Side-chain swaps in a nanobody designed against an anti-sigma factor antagonist

The target was an anti-sigma factor antagonist from Actinomycetes.

Target sequence: MKLTVATTERDDVTIVTVSGEVDVYTAPQLRSALEERIAAGHTAIIVDLQGVGFLDSTGLGVLVGRLKAVKKVDGWLRVVCTNERILRLFGITGLDRVLPIHESVDAALAAGPDDFLEPDVPA

Starting nanobody, numbered sequentially along the chain: QVQLVESGGGMVQPGGSLRLSCAASGFTETNSISSWVRRAPGKGPEWVSVILEGGDYISYADSVEGRFTISRDNAKNTLYLQMNSLKPEDTALYYCARLVERPYSPDITYWGQGTQVTVSS

A model of the two together, with the target as the first chain:
Amino acid sequence: MKLTVATTERDDVTIVTVSGEVDVYTAPQLRSALEERIAAGHTAIIVDLQGVGFLDSTGLGVLVGRLKAVKKVDGWLRVVCTNERILRLFGITGLDRVLPIHESVDAALAAGPDDFLEPDVPA
Amino acid sequence: QVQLVESGGGMVQPGGSLRLSCAASGFTETNSISSWVRRAPGKGPEWVSVILEGGDYISYADSVEGRFTISRDNAKNTLYLQMNSLKPEDTALYYCARLVERPYSPDITYWGQGTQVTVSS
Repeated sequence: MKLTVATTERDDVTIVTVSGEVDVYTAPQLRSALEERIAAGHTAIIVDLQGVGFLDSTGLGVLVGRLKAVKKVDGWLRVVCTNERILRLFGITGLDRVLPIHESVDAALAAGPDDFLEPDVPA
Repeated sequence: QVQLVESGGGMVQPGGSLRLSCAASGFTETNSISSWVRRAPGKGPEWVSVILEGGDYISYADSVEGRFTISRDNAKNTLYLQMNSLKPEDTALYYCARLVERPYSPDITYWGQGTQVTVSS
């Protein structure tokens, strides 16, 4: 399994672009990339998951853990995700109430601090 | 075989408390997300609370935050929901759910049968 994590800066925002699969074997790579940016003082972060085909609970844990870390320093972390399976995972778990999720990087850049998608809950 | 069984529901007066349990059996996966979801009469499902594997994250719906507490006992493979300061609007069928993610496979969510909570005078 492979994961690609690329980091770019756009104005004052760090964009972390993720491609591949996020699971117990690859999640440490994503965690380390986010930890490095936060430690370097980059506390306005967009995690772009549009290239991610699979994300499990370990990957969700990384996102939540990094959100908690950045909030301690008055930063923010926003997620870009269009994959319906992953969005359903956010909705079923309730994490879309915690992680601000957007349809595009441009939408995430334009958002306010508390903009969230409505949660999806199973029928 | 995988099974989730809820218990602890019942009838209680407003302001009362109940503790729901969700006993899990047959699960072998270590990566899971556990949650409580409720359905009030005539309404769709409403997410109540979530706890990630390992307990490193917990979140609540705004309507229950400060009143409900999710927890788990790993030795008993049991998820709990402590419900305090209950209100009539908390009346619902409460389900526990466990999401098990798998590489190269569709996501799977397992549901219990639900336990009824009724809050009325």

All structures and binding effects described here were predicted by computation, and none was measured in a laboratory.

The first variant swapped the binder's valine 50 to aspartate and aspartate 56 to glutamate, both in CDR2. Their original contacts were unknown, because the starting nanobody could not be placed reliably on the target. The sequence containing these swaps was predicted to bind more loosely. Its placement was also uncertain, and the starting design remained the parent sequence, the best so far and the basis for further swaps.

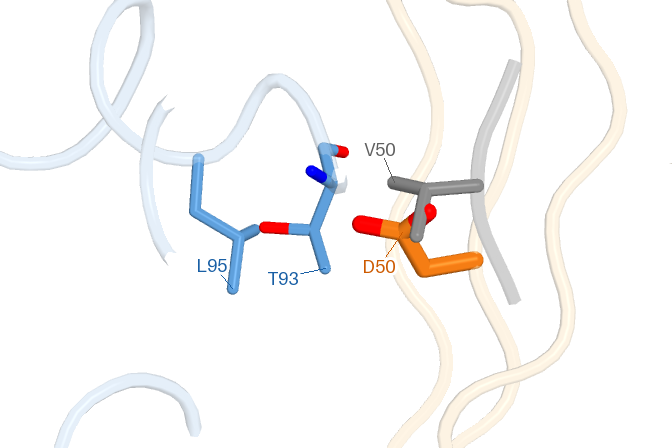
Valine 50 to aspartate near target Thr93 and Leu95, with the old side chain gray, the new one orange and target residues blue. Here and below, any dashes link polar atoms that lie close in one sampled model; a bond that most other predictions lack is treated as absent in the text.

The second variant changed valine 50 to tyrosine and tyrosine 57 to alanine, again in CDR2. According to the model, the pair likely diminished binding. No dependable structure emerged to explain why.

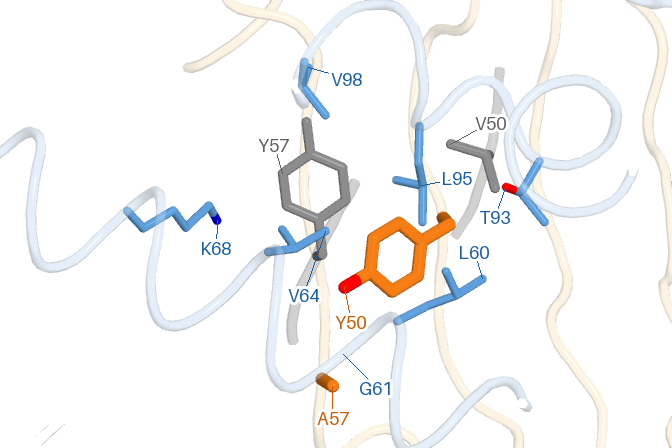
Valine 50 to tyrosine and tyrosine 57 to alanine, near target Val64, Thr93 and Leu95.

Next, valine 50 to serine was paired with tyrosine 104 to methionine in CDR3. Compared with the parent sequence, this binder showed a loss of predicted affinity. Its contacts were unresolved.

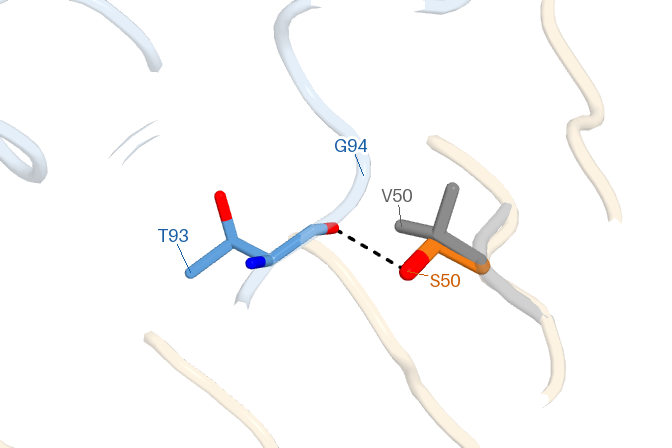
Valine 50 to serine near target Thr93 and Gly94, with the old binder overlaid on the new pose.

Another variant combined serine 35 to aspartate in CDR1 with glutamate 101 to aspartate in CDR3. Its modelled interaction lost strength against the parent sequence, again without a trustworthy binding geometry.

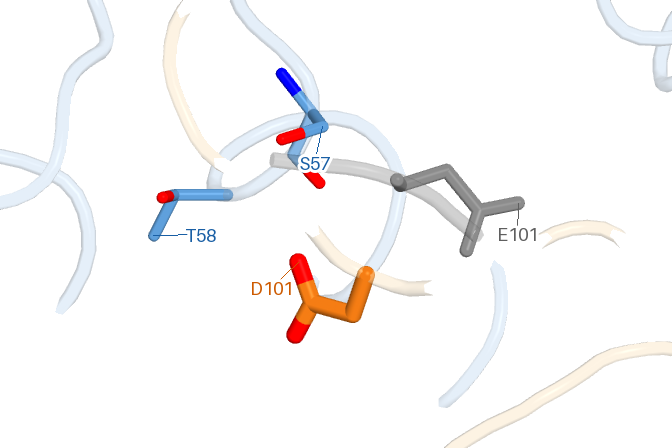
Glutamate 101 to aspartate near target Ser57 and Thr58, with the old binder overlaid on the new pose.

Serine 35 to aspartate was then tried with valine 50 to proline. For this pair, computed binding was lower. The structure was too uncertain to interpret, and the starting design was retained.

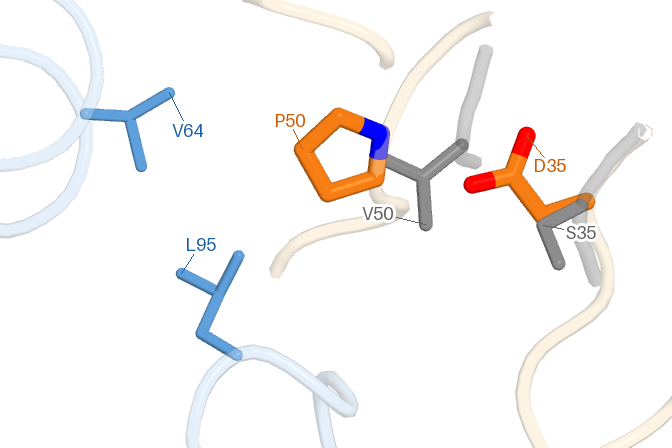
Serine 35 to aspartate and valine 50 to proline near target Val64 and Leu95, with the old binder overlaid on the new pose.

The next swaps were tyrosine 57 to tryptophan and glutamate 101 to proline, at positions with no established contacts. This binder was predicted to be far tighter and became the parent sequence. It adopted a well-defined pose, with Trp57 against the target's helical residues Val64, Leu95 and Val98 and hydrogen-bonded to the backbone of target Thr93. Binder Pro101 rested on target Phe54, Asp56 and Leu89. The broad indole and compact proline ring plausibly suited these largely hydrophobic surfaces, although their contributions could not be separated.

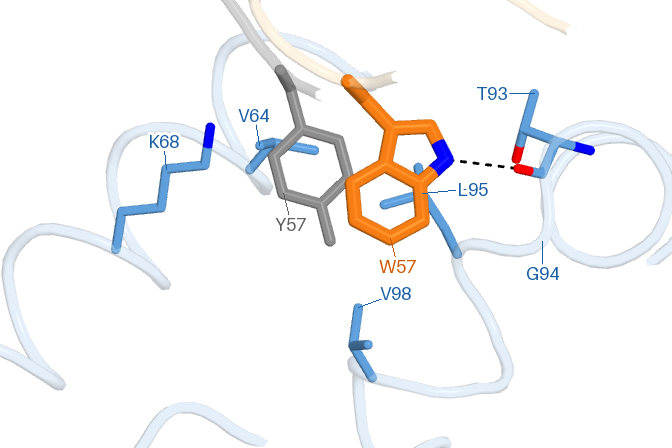
Tyrosine 57 to tryptophan among target Val64, Thr93, Leu95 and Val98.

Isoleucine 33 to threonine, in CDR1, was then combined with aspartate 56 to glutamate. The isoleucine had leaned on target Thr93, while the aspartate had grazed target Lys68. The resulting sequence was predicted to bind far more loosely. It had no reliable placement, perhaps because a smaller, polar side chain weakened the packing at position 33.

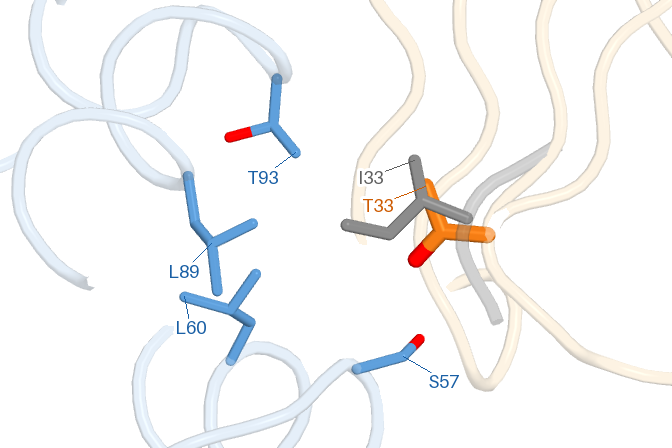
Isoleucine 33 to threonine near target Leu89 and Thr93, with the variant overlaid on the earlier pose.

The following variant carried glutamate 53 to leucine in CDR2 and proline 103 to tryptophan in CDR3. The glutamate had made a backbone hydrogen bond to target Ser57, and the proline had lain against target Phe54. The model indicated that these swaps likely diminished binding greatly. No new contacts could be assigned, leaving the cause open.

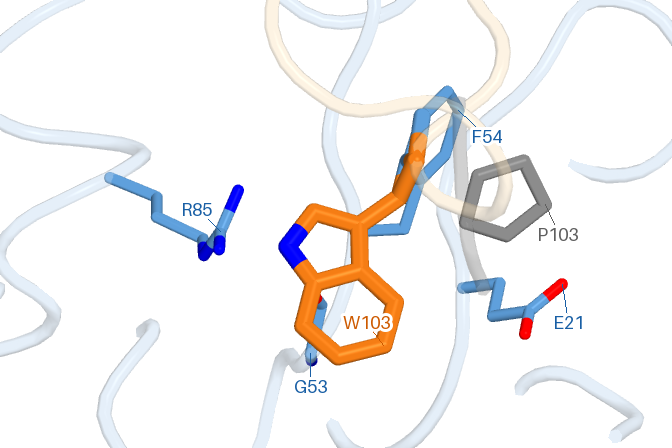
Proline 103 to tryptophan near target Glu21, Phe54 and Arg85.

Aspartate 56 to glutamate was next paired with proline 103 to arginine, replacing residues that brushed target Lys68 and rested on target Phe54, respectively. Relative to the parent sequence, this binder showed a gain in predicted affinity, and both swaps were carried forward. Arg103 kept the Phe54 contact and formed salt bridges with the target's loop residues Glu21 and Asp23, although binder Tyr104 lost its hydrogen bond to Glu21. Binder Glu56 met target Gly61 and made a backbone hydrogen bond to Lys68. Arginine's charge probably suited the acidic patch, but neither swap was tested alone.

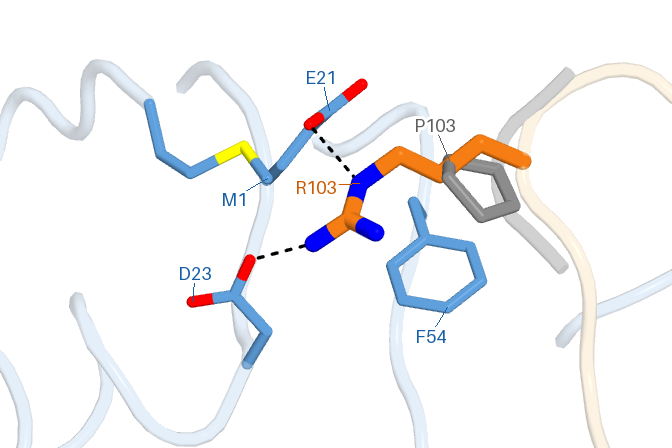
Proline 103 to arginine beside target Glu21, Asp23 and Phe54.

Tryptophan 57 to histidine followed, together with aspartate 107 to glutamate in CDR3. The tryptophan had covered target Val64, Thr93, Gly94, Leu95 and Val98, and the aspartate had formed a salt bridge with target Arg85. The modelled interaction lost much strength against the parent sequence. His57 kept the hydrogen bond to Thr93 but packed only against Val64 and Leu95. Glu107 paired with target Arg88 instead, and binder Leu99 settled against target Ile92. Reduced hydrophobic coverage, the redirected salt bridge or both may have been responsible.

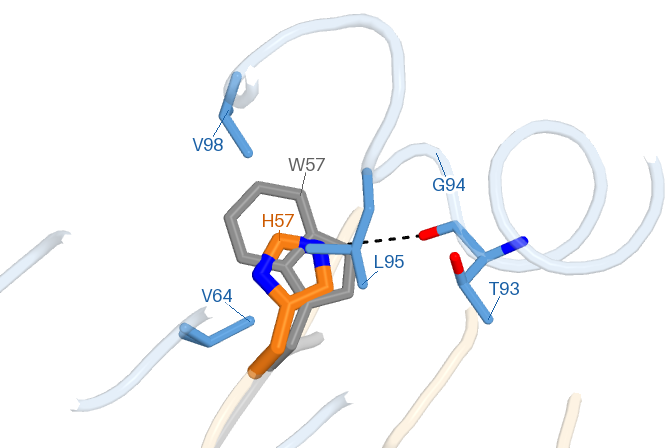
Tryptophan 57 to histidine among target Val64, Thr93, Leu95 and Val98.

Arginine 103 to threonine and aspartate 107 to isoleucine then replaced the binder's ionic partners for target Glu21, Asp23 and Arg85. Computed binding for this variant was far lower. It could no longer be positioned with confidence, suggesting that charge pairing had helped to anchor CDR3.

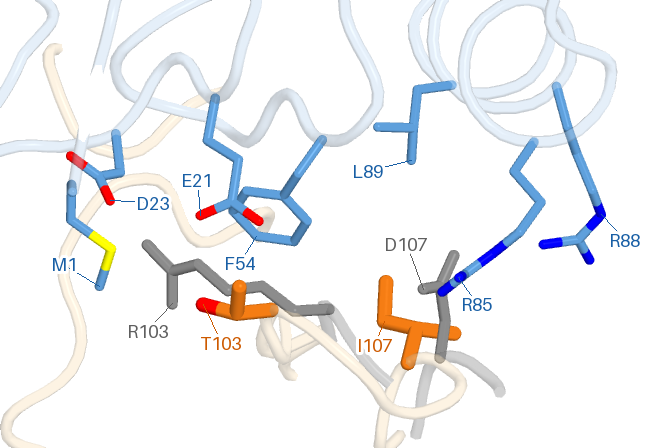
Arginine 103 to threonine and aspartate 107 to isoleucine near target Glu21, Asp23 and Arg85, with the variant overlaid on the earlier pose.

Another variant joined tryptophan 57 to tyrosine with leucine 99 to phenylalanine in CDR3. The tryptophan had occupied the patch around target Leu95, whereas the leucine had scarcely reached target Leu89 and Ile92. This binder was predicted to be looser than the parent sequence. Phe99 packed against both of those residues, but Tyr57 gave up target Gly94, Val98 and the hydrogen bond to Thr93. Among other rearrangements, binder Asn31 lost its backbone hydrogen bond with target Ser57, and binder Pro101 left Leu89. The added packing apparently did not offset these losses.

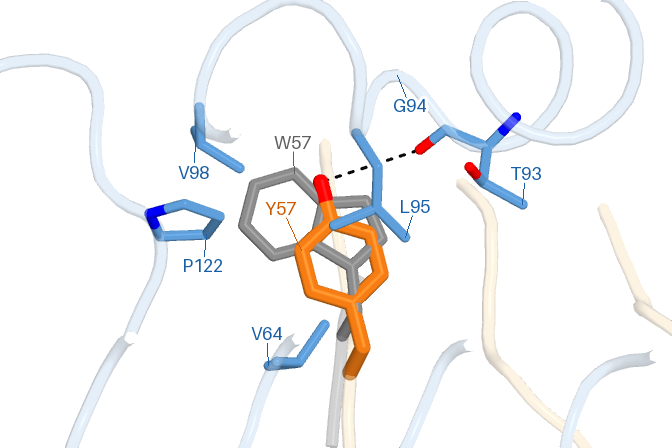
Tryptophan 57 to tyrosine among target Val64, Thr93, Leu95 and Val98.

Serine 32 to aspartate in CDR1 and glutamate 53 to alanine altered residues that each made a backbone hydrogen bond to target Ser57. The sequence containing them was predicted to bind more tightly and became the parent sequence. Those bonds persisted, as main-chain bonds can when side chains change, while binder Ser59 lost its hydrogen bond to the backbone of target Thr93. The contacts did not explain the improvement.

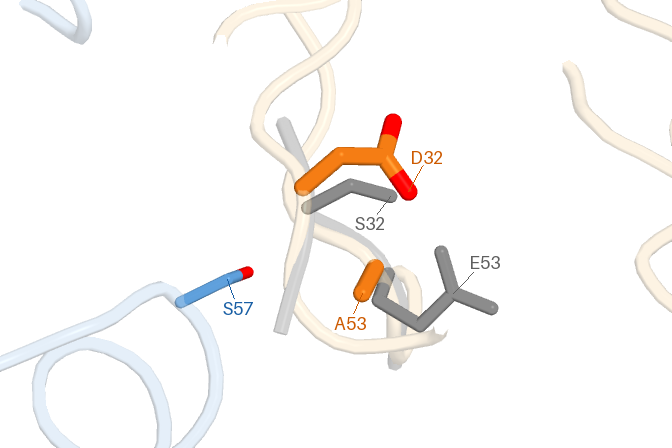
Serine 32 to aspartate and glutamate 53 to alanine beside target Ser57.

Leucine 52 to tyrosine was then combined with tryptophan 57 to histidine, both in CDR2. The leucine had touched target Leu60, and the tryptophan target Val64, Thr93, Leu95 and Val98. By the model's account, binding was likely much diminished. The binder shifted, with Tyr52 spreading from target Ser57 to Val64 and Leu95, and His57 moving to target Gly61 and Gly65. Binder Glu56 lost its contacts. The bulkier tyrosine may have pushed into space vacated by the indole and displaced the loop.

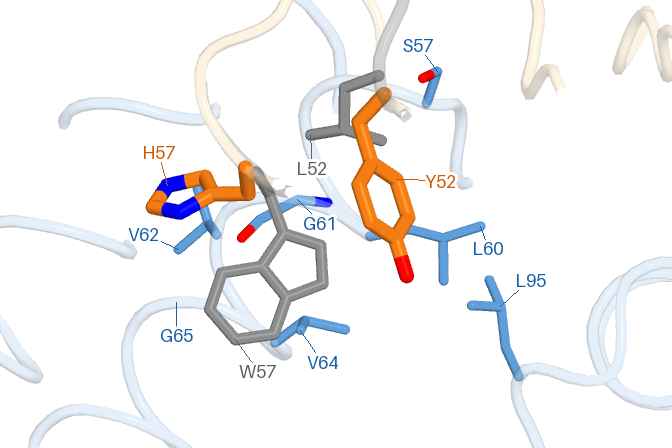
Leucine 52 to tyrosine and tryptophan 57 to histidine near target Leu60, Gly61 and Val64, with the old binder overlaid on the new pose.

Arginine 102 to methionine and serine 105 to arginine changed CDR3 residues whose backbones hydrogen-bonded to target Arg85. Compared with the parent sequence, this binder showed essentially no change in predicted affinity, and the swaps were not kept. The bonds remained, suggesting that the main chain mattered more here than the side chains.

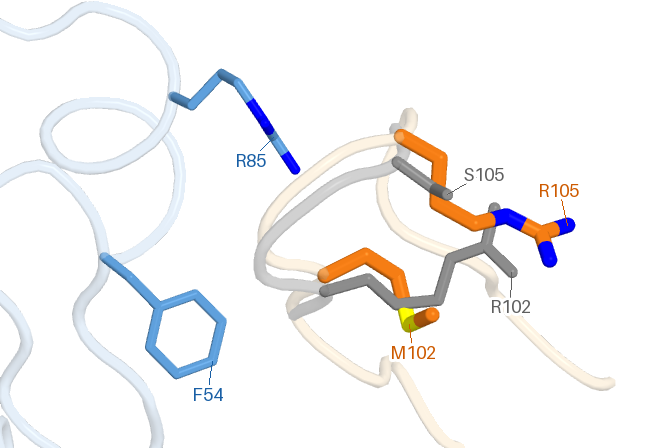
Arginine 102 to methionine and serine 105 to arginine near target Phe54 and Arg85.

The best design overall carried Asp32, Ala53, Glu56, Trp57, Pro101 and Arg103. It had a confidently modelled interface and was predicted to bind far better than the starting nanobody.

Final sequence: QVQLVESGGGMVQPGGSLRLSCAASGFTETNDISSWVRRAPGKGPEWVSVILAGGEWISYADSVEGRFTISRDNAKNTLYLQMNSLKPEDTALYYCARLVPRRYSPDITYWGQGTQVTVSS

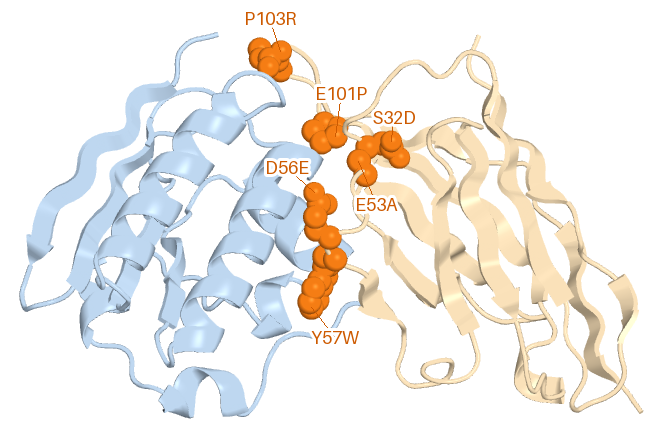
The final complex, with the target pale blue, the binder pale orange and side chains that differ from the start as orange spheres.

Because every swap came in a pair, preferences at single positions remained inferences. The predictions favored a large, hydrogen-bonding aromatic residue, tryptophan, at binder position 57, over target Val64, Thr93, Leu95 and Val98. In CDR3 they favored proline at 101 against target Phe54 and Leu89, arginine at 103 facing target Glu21 and Asp23, and aspartate at 107 facing target Arg85. The binder's aliphatic Ile33, Val50 and Leu52 supplied further packing, while backbone hydrogen bonds tied its positions 31, 32 and 53 to target Ser57, and 102 and 105 to target Arg85. The predictions disfavored variants with a smaller ring at binder position 57, threonine at 33, leucine at 53 together with tryptophan at 103, or neutral residues at both 103 and 107.